Replacing Side Chains in a Two-Helix Minibinder Against a Sigma Factor

The target is a SigE family RNA polymerase sigma factor from *Fodinibacter luteus*.

Target sequence: MRAREEERYVRFVAERHAGLYRTAFLLTGNHHTAQDAVQSTLVKVYTSWKRVRRADRPVAYVHRMLANEVASMYRRRSAGEVPTERPQDLPGARRHAGPEERLVQAPALWCALQDLSERQRAVVVLRYYADLSEAEIADTLGIAPGTVKAHAHAALAALGATLRATDPFAQTRVEEAT

Starting minibinder sequence: MLEKLKKIYKKSVYYFARQLIKILKMKKSADPKEAKKLQKFYEGLNKFFSIFSRIFFELIYKLEEKEK

Computed backbone of the complex, before any changes:
């Protein structure tokens, strides 16, 4: 790769790393896993830089590569375990399957995302934070496009209800109506 | 302050990306022993930047929530 192309790659990474890290963290709930996925993705972006540059939507293309990397990481982790043993699917399982130290100052959105199923969370994150099309999400997750649309709709409704219930201003408005 | 924090973050990512390129270029021509040392550097870079990225991510999010 030429020096000019390397500078273009470095500038792309500097501009997009924060968004990629955000997407990866929202998908995984783990800061170390998120950075690991981002670094692995950026290696692939480097080796495929011509293809990435020529893409109609280079940023979305890289986010799709990131989503594939995250999915691959989960397949490796679950190779020796039954996928249906997810904490949210078992009796007595706690809802916060991800890091519980979520940070007491974590935004309400982060907490609301933890209440979604993994499929619903992945669909919402890829659609609205990674800007993938429904078709791209369907292909990435291995599900039907209609299922993507249904998951997105249900997840947004649930997030809206959860965020409104925890919004300090919503509580203030209700009390003010007296 | 938020814009200043974002600028510092972007500069740090510039350094990260340059180191990543350096490692990848050296690995292409490295013998197995040298490649093993470069893999350790790759993993160290990832570990260091994992901590860095977490701190900046949390600070930026906190400030963006406050700014609404």

All structures and binding effects described here were computed, not measured, and any of them could be mistaken.

1. The predicted outcome of R54I, F57T and E58W, all on the binder's helix 2, was a loss of binding to the target. In the starting design, Phe57 packed against the target's Tyr21, Arg22, Phe25 and His31. Thr57 held no steady contact, perhaps because it was too small and polar to fill the place of an aromatic ring. Ile54 still packed on target His31, as Arg54 had, and Trp58 found target Ala106. Elsewhere, binder Tyr42 lost its contacts with target Gln39 and Val43. The starting design remained the running best.

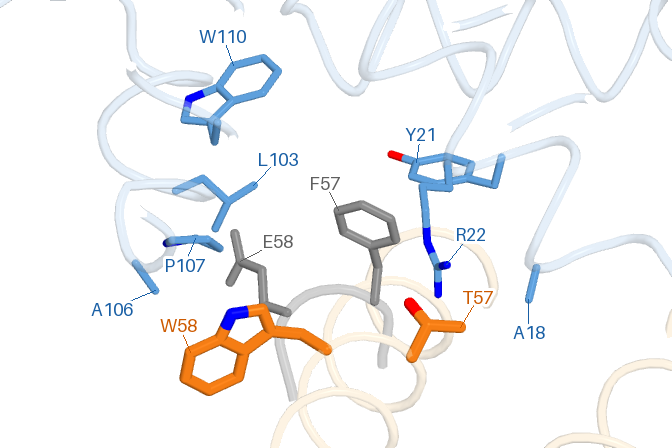
Close-up of F57T and E58W, with the old side chains in gray, the new ones in orange and target residues including Tyr21, Arg22 and Ala106 in blue. In every panel, a dashed line is a polar contact in that particular model; the text counts only contacts that most of the models share.

2. Here Y9W and I21F on helix 1, with F49V on helix 2, lowered predicted binding by a large margin. In the running best, Tyr9 hydrogen-bonded to target His17 and packed on Ala18, Ile21 sat against target Glu6, Tyr9 and Tyr46, and Phe49 packed on His17. The model could not place any of the three new side chains reliably, so the contacts give no explanation and no single replacement can be blamed. The starting design was kept.

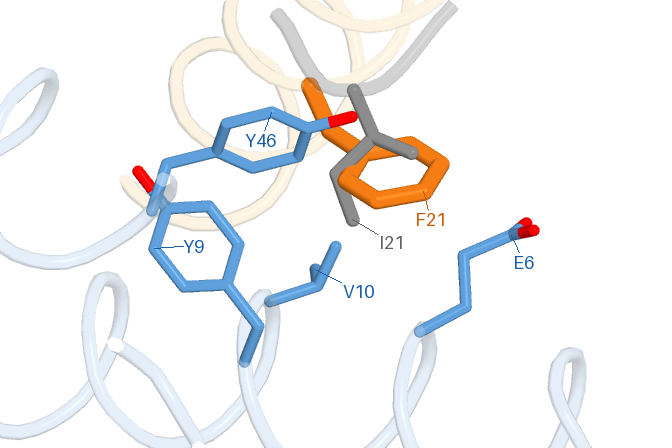
Close-up of I21F, with target residues Glu6, Tyr9, Val10 and Tyr46.

3. In the L45T, E65W mutant, both replacements on helix 2, the predicted interaction with the target was weakened. Leu45 had only grazed target Gln39, and Thr45 made no steady contact. Glu65 had lain near target Pro107, whereas Trp65 packed on Ala108 and Leu109. Binder Tyr42 also gained a hydrogen bond to Gln39. On paper more was gained than lost, so the contacts do not account for the result. The starting design stayed in place.

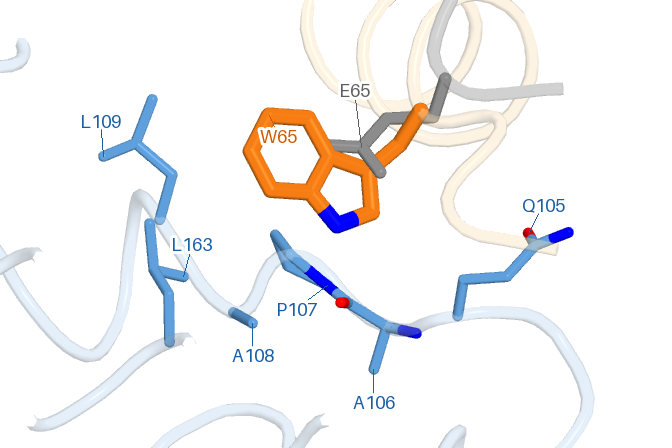
Close-up of E65W, with target residues including Pro107, Ala108 and Leu109.

4. What Y14E on helix 1 and S50G on helix 2 did together, basically, was boost predicted binding. Glu14 packed on target Val10 and Ala14, just as Tyr14 had. Ser50 had packed on target Gln35, while Gly50 only brushed Gln35 and Tyr21. Since contacts did not grow at either position, they leave the gain unexplained, and the pair cannot be separated. Both replacements were carried forward, and this mutant became the running best.

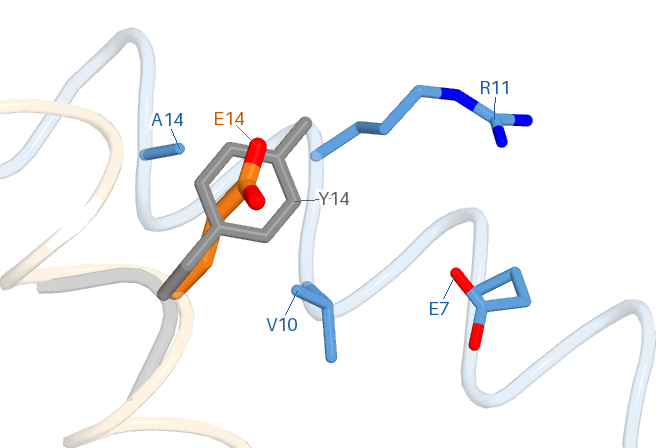
Close-up of Y14E, with target residues Glu7, Val10, Arg11 and Ala14.

5. K10A on helix 1, with R54H and E64R on helix 2, was predicted to be unfavorable for binding the target. Lys10 had formed a salt bridge with target Glu15, while Ala10 merely touched Ala14. His54 gained a hydrogen bond to target Tyr21 and packed on Tyr21, Phe25 and His31, but binder Phe57 lost His31. Arg64 came close to target Arg22, which has the same charge. Poorer charge pairing may therefore have outweighed the new contacts of His54. The running best was unchanged.

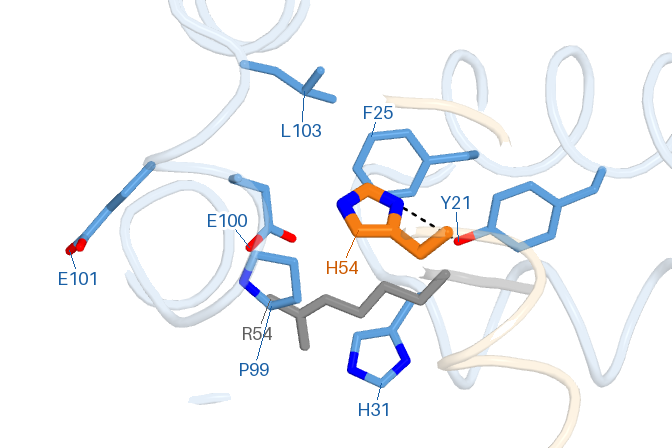
Close-up of R54H, with target residues including Tyr21, Phe25 and His31.

6. The predicted outcome of K10E, R54H and K62G was a large loss of binding to the target. His54, on helix 2, made the same contacts with target Tyr21, Phe25 and His31 as in the previous mutant, and Phe57 again lost His31. Position 62, also on helix 2, had no steady contact before or after. On helix 1, Glu10 gave up the salt bridge with target Glu15. Its negative charge now matched that of Glu15, a likely handicap, though the three changes came together. The running best stood.

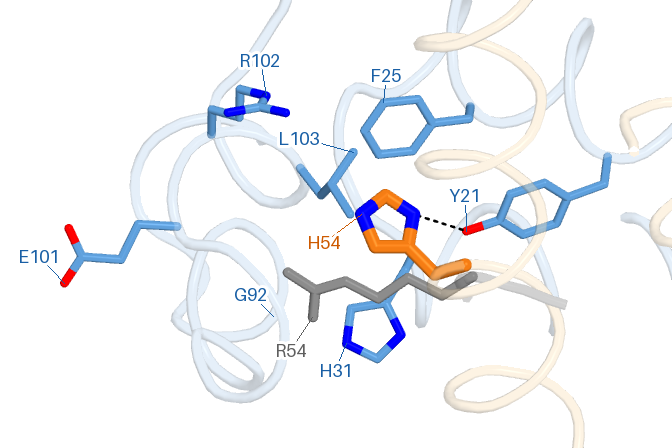
Close-up of R54H, with target residues including Tyr21, Phe25, His31 and Glu101.

7. Here V13Q, A17L and R18L, all on helix 1, lowered predicted binding by a wide margin. Gln13 gained a hydrogen bond to target His17, and Leu17 reached target Tyr9 and Ala14 as well as the Val10 and Val13 that Ala17 had touched. Leu18, however, only grazed Val10, where Arg18 had also formed a salt bridge with target Glu7. Losing that charge pair may have cost more than the added packing returned. On helix 2, Tyr42 and Phe49 also lost contacts. None of the three was kept.

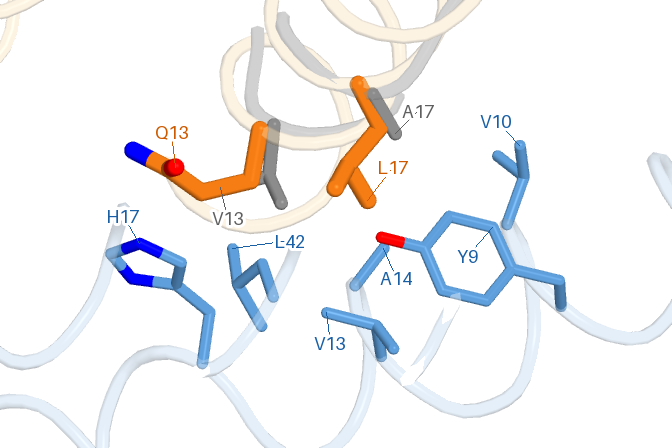
Close-up of A17L and V13Q, with target residues including Tyr9, Val10, Ala14 and His17.

8. In the N46H, R54N, E58W mutant, with all three replacements on helix 2, the predicted interaction with the target was weakened. Asn46 had hydrogen-bonded to target Gln35 and Asp36, and His46 kept only the bond to Asp36. Asn54 gained hydrogen bonds to target Tyr21 and His31, and Trp58 packed on Phe25 and Trp110. Meanwhile binder Tyr42 lost its backbone hydrogen bond to Gln39, and Phe57 lost His31. The new contacts may have come at the expense of established ones. The running best held.

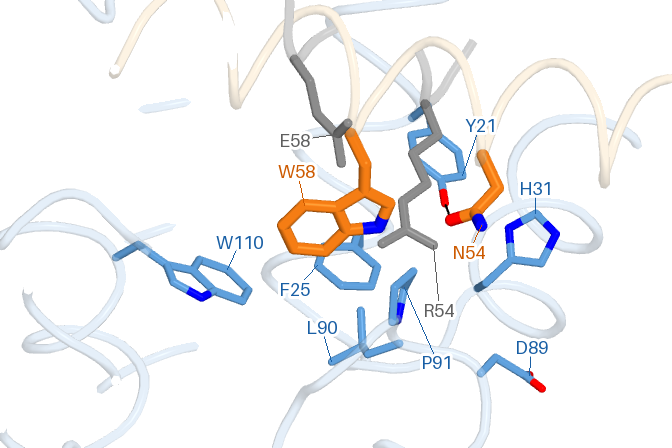
Close-up of E58W and R54N, with target residues including Tyr21, Phe25, His31 and Trp110.

9. What K10A and R18F on helix 1 and E58I on helix 2 did, basically, was reduce predicted binding, and heavily. Lys10 and Arg18 had formed salt bridges with target Glu15 and Glu7. Ala10 and Phe18 could form neither, and each only skimmed the target, at Ala14 and Val10. Ile58 made a similarly faint contact with Val104. The loss of two charge pairs is a plausible cause. The running best was retained.

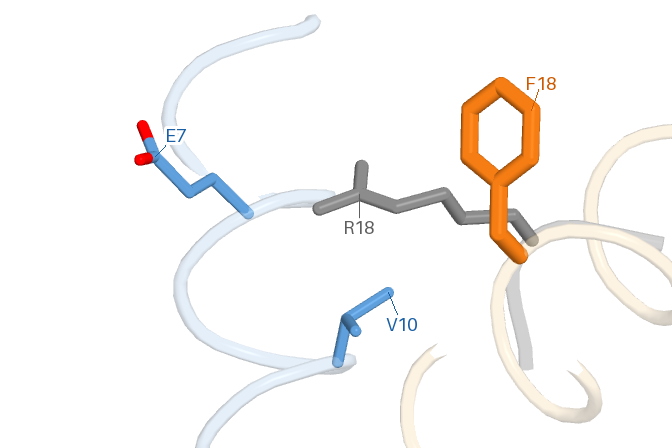
Close-up of R18F, with target residues Glu7 and Val10.

10. K10P and L24K on helix 1, with G50E on helix 2, were predicted to be strongly unfavorable for binding the target. Pro10 lost the salt bridge with Glu15. Lys24 still packed on target Val43 and Tyr46, although a charged side chain probably suits that greasy patch less well than Leu24 did. Glu50 packed on target His31, His32 and Gln35 and hydrogen-bonded to His32, but binder Phe49 lost His17 and Phe57 lost His31. The running best did not change.

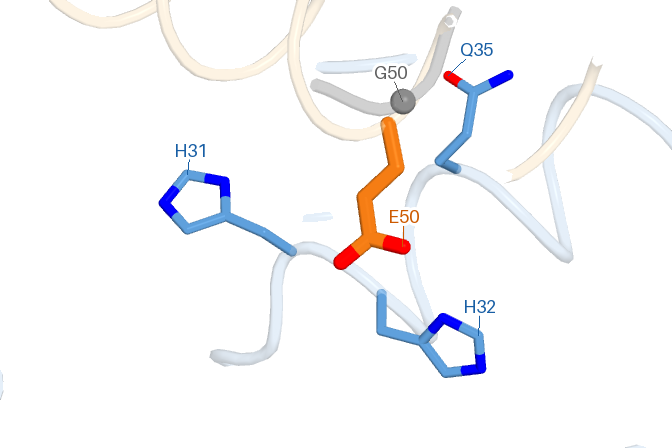
Close-up of G50E, with target residues His31, His32 and Gln35.

11. The predicted outcome of K10R and E14M on helix 1, with S53L on helix 2, was a loss of binding to the target. Arg10 kept the salt bridge with Glu15 and also packed on Ala14, and Met14 kept the contacts of Glu14 with Val10 and Ala14. Ser53 had packed on target Tyr21, while Leu53 only grazed His17, and Tyr42 lost its contacts with Gln39 and Val43. Leu53 may have been too bulky for its site, but the trio was not separated. All three were dropped.

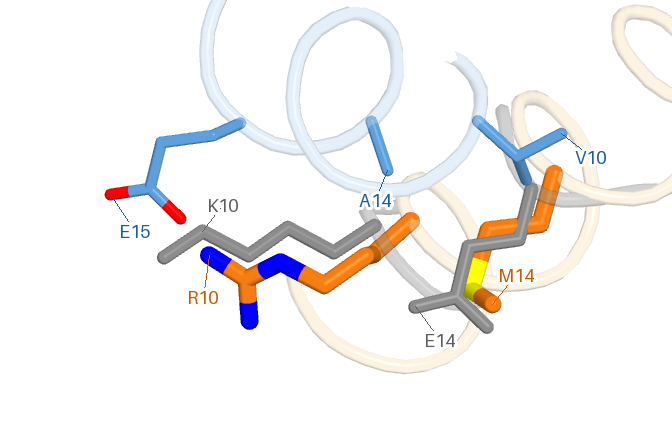
Close-up of E14M and K10R, with target residues Val10, Ala14 and Glu15.

12. Here K10H and I21E on helix 1, with F57Y on helix 2, lowered predicted binding by a large margin. The lost side chains had served three sites: Lys10 paired with target Glu15, Ile21 packed on Glu6, Tyr9 and Tyr46, and Phe57 packed on Tyr21, Arg22, Phe25 and His31. No replacement was placed reliably, so new contacts cannot be compared. Glu21 would carry the same charge as nearby target Glu6, which may have hurt. The running best carried on.

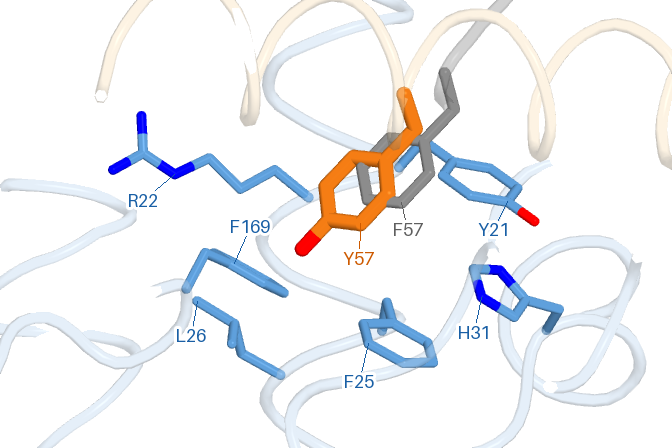
Close-up of F57Y, with target residues including Tyr21, Arg22, Phe25 and His31.

13. In the E14R, R54I mutant, the predicted interaction with the target was weakened. On helix 1, Arg14 kept target Val10 but lost Ala14. On helix 2, Ile54 packed on His31 much as Arg54 had. So little contact changed that the reversed charge at position 14 may have mattered more, though Ile54 could share the blame. Neither was adopted.

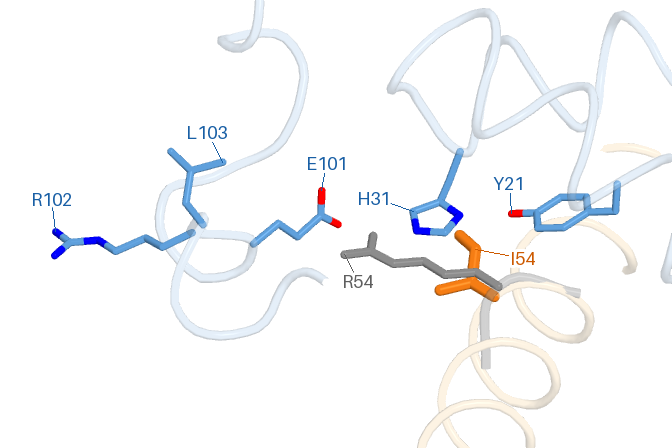
Close-up of R54I, with target residues Tyr21, His31, Glu101, Arg102 and Leu103.

14. What E14R on helix 1 and Y42P on helix 2 did, basically, was reduce predicted binding by a large amount. Arg14 packed on target Val10 and Ala14, as Glu14 had. Tyr42 had made a backbone hydrogen bond to Gln39 and packed on Gln39 and Val43, whereas Pro42 had no steady contact. The loss of the large aromatic side chain probably contributed. The running best remained.

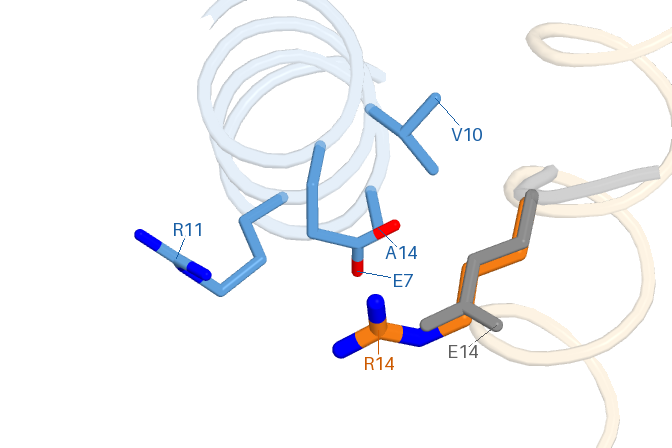
Close-up of E14R, with target residues Glu7, Val10, Arg11 and Ala14.

15. V13A and F16Y on helix 1, with K47E on helix 2, were predicted to be favorable for binding the target. Val13 had packed on target Val13, Ala14 and His17, which Ala13 only brushed. Phe16 had packed on Gln39, while Tyr16 packed on His17 and Gln39 and hydrogen-bonded to Gln35 and Gln39. Position 47 touched nothing steadily in either form. Tyr16 may have helped by adding a polar group to an aromatic ring beside two glutamines. All three replacements were carried forward in the new running best.

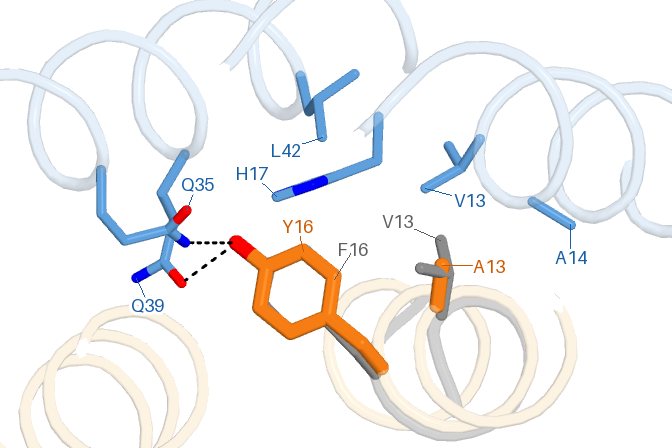
Close-up of F16Y and V13A, with target residues including Ala14, His17, Gln35 and Gln39.

16. The predicted outcome of F49M, F57M and Y61D, all on helix 2, was a gain in binding to the target. Met49 kept target His17 and added Gln35. Met57 kept Tyr21, Arg22 and Phe25 but gave up His31. Tyr61 had packed on Pro107, while Asp61 formed a salt bridge with Arg22. That pairing of opposite charges may have helped, although the three replacements were not tested apart. All were carried forward.

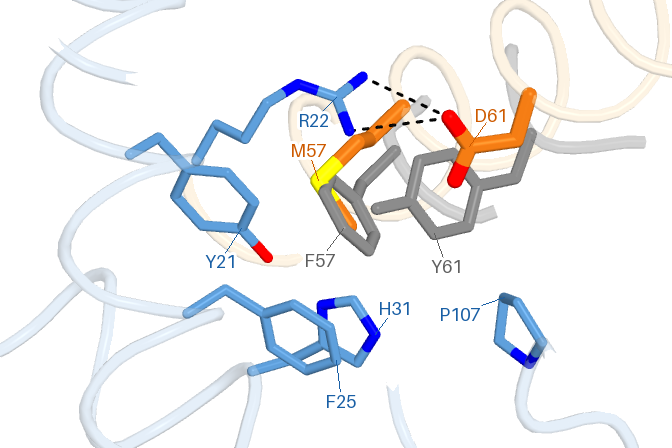
Close-up of F57M and Y61D, with target residues Tyr21, Arg22, Phe25, His31 and Pro107.

This mutant was the best design overall, and was predicted to bind far better than the starting design. It combined V13A, Y14E, F16Y, K47E, F49M, S50G, F57M and Y61D.

Final minibinder sequence: MLEKLKKIYKKSAEYYARQLIKILKMKKSADPKEAKKLQKFYEGLNEFMGIFSRIFMELIDKLEEKEK

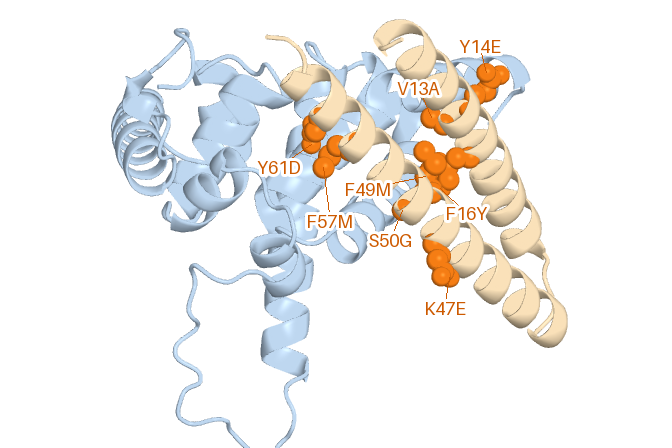
The whole final complex, with the target in pale blue, the binder in pale orange and the side chains that differ from the start as orange spheres.

What the predictions favor is a binder whose charges answer those of the target. On helix 1, Lys10 faces target Glu15, Arg18 faces Glu7 and Lys25 faces Glu6. Every mutant that lost the positive charge of Lys10 or Arg18 fared worse, though always with other changes present. Arg10 kept its salt bridge, but in a mutant that also fared worse. Glu14 looks preferable to Met or Arg, for reasons the contacts do not show. Positions 21 and 24 appear to want greasy side chains against Tyr46 and its neighbors, and position 16 a tyrosine near Gln35 and Gln39.

On helix 2, Tyr42 and Asn46 hold the Gln35 to Val43 stretch and are best left alone. Met is favored at 49 and 57, and Asp at 61 opposite Arg22, though these three were only tested together. Arg54 also seems worth keeping, since mutants with Ile, His or Asn there all fared worse.

The predictions advise against placing positive charge near Arg22 or small polar side chains at position 57. They also warn against counting contacts alone: Trp58, Trp65 and Glu50 all reached more of the target in mutants that were predicted to bind less well.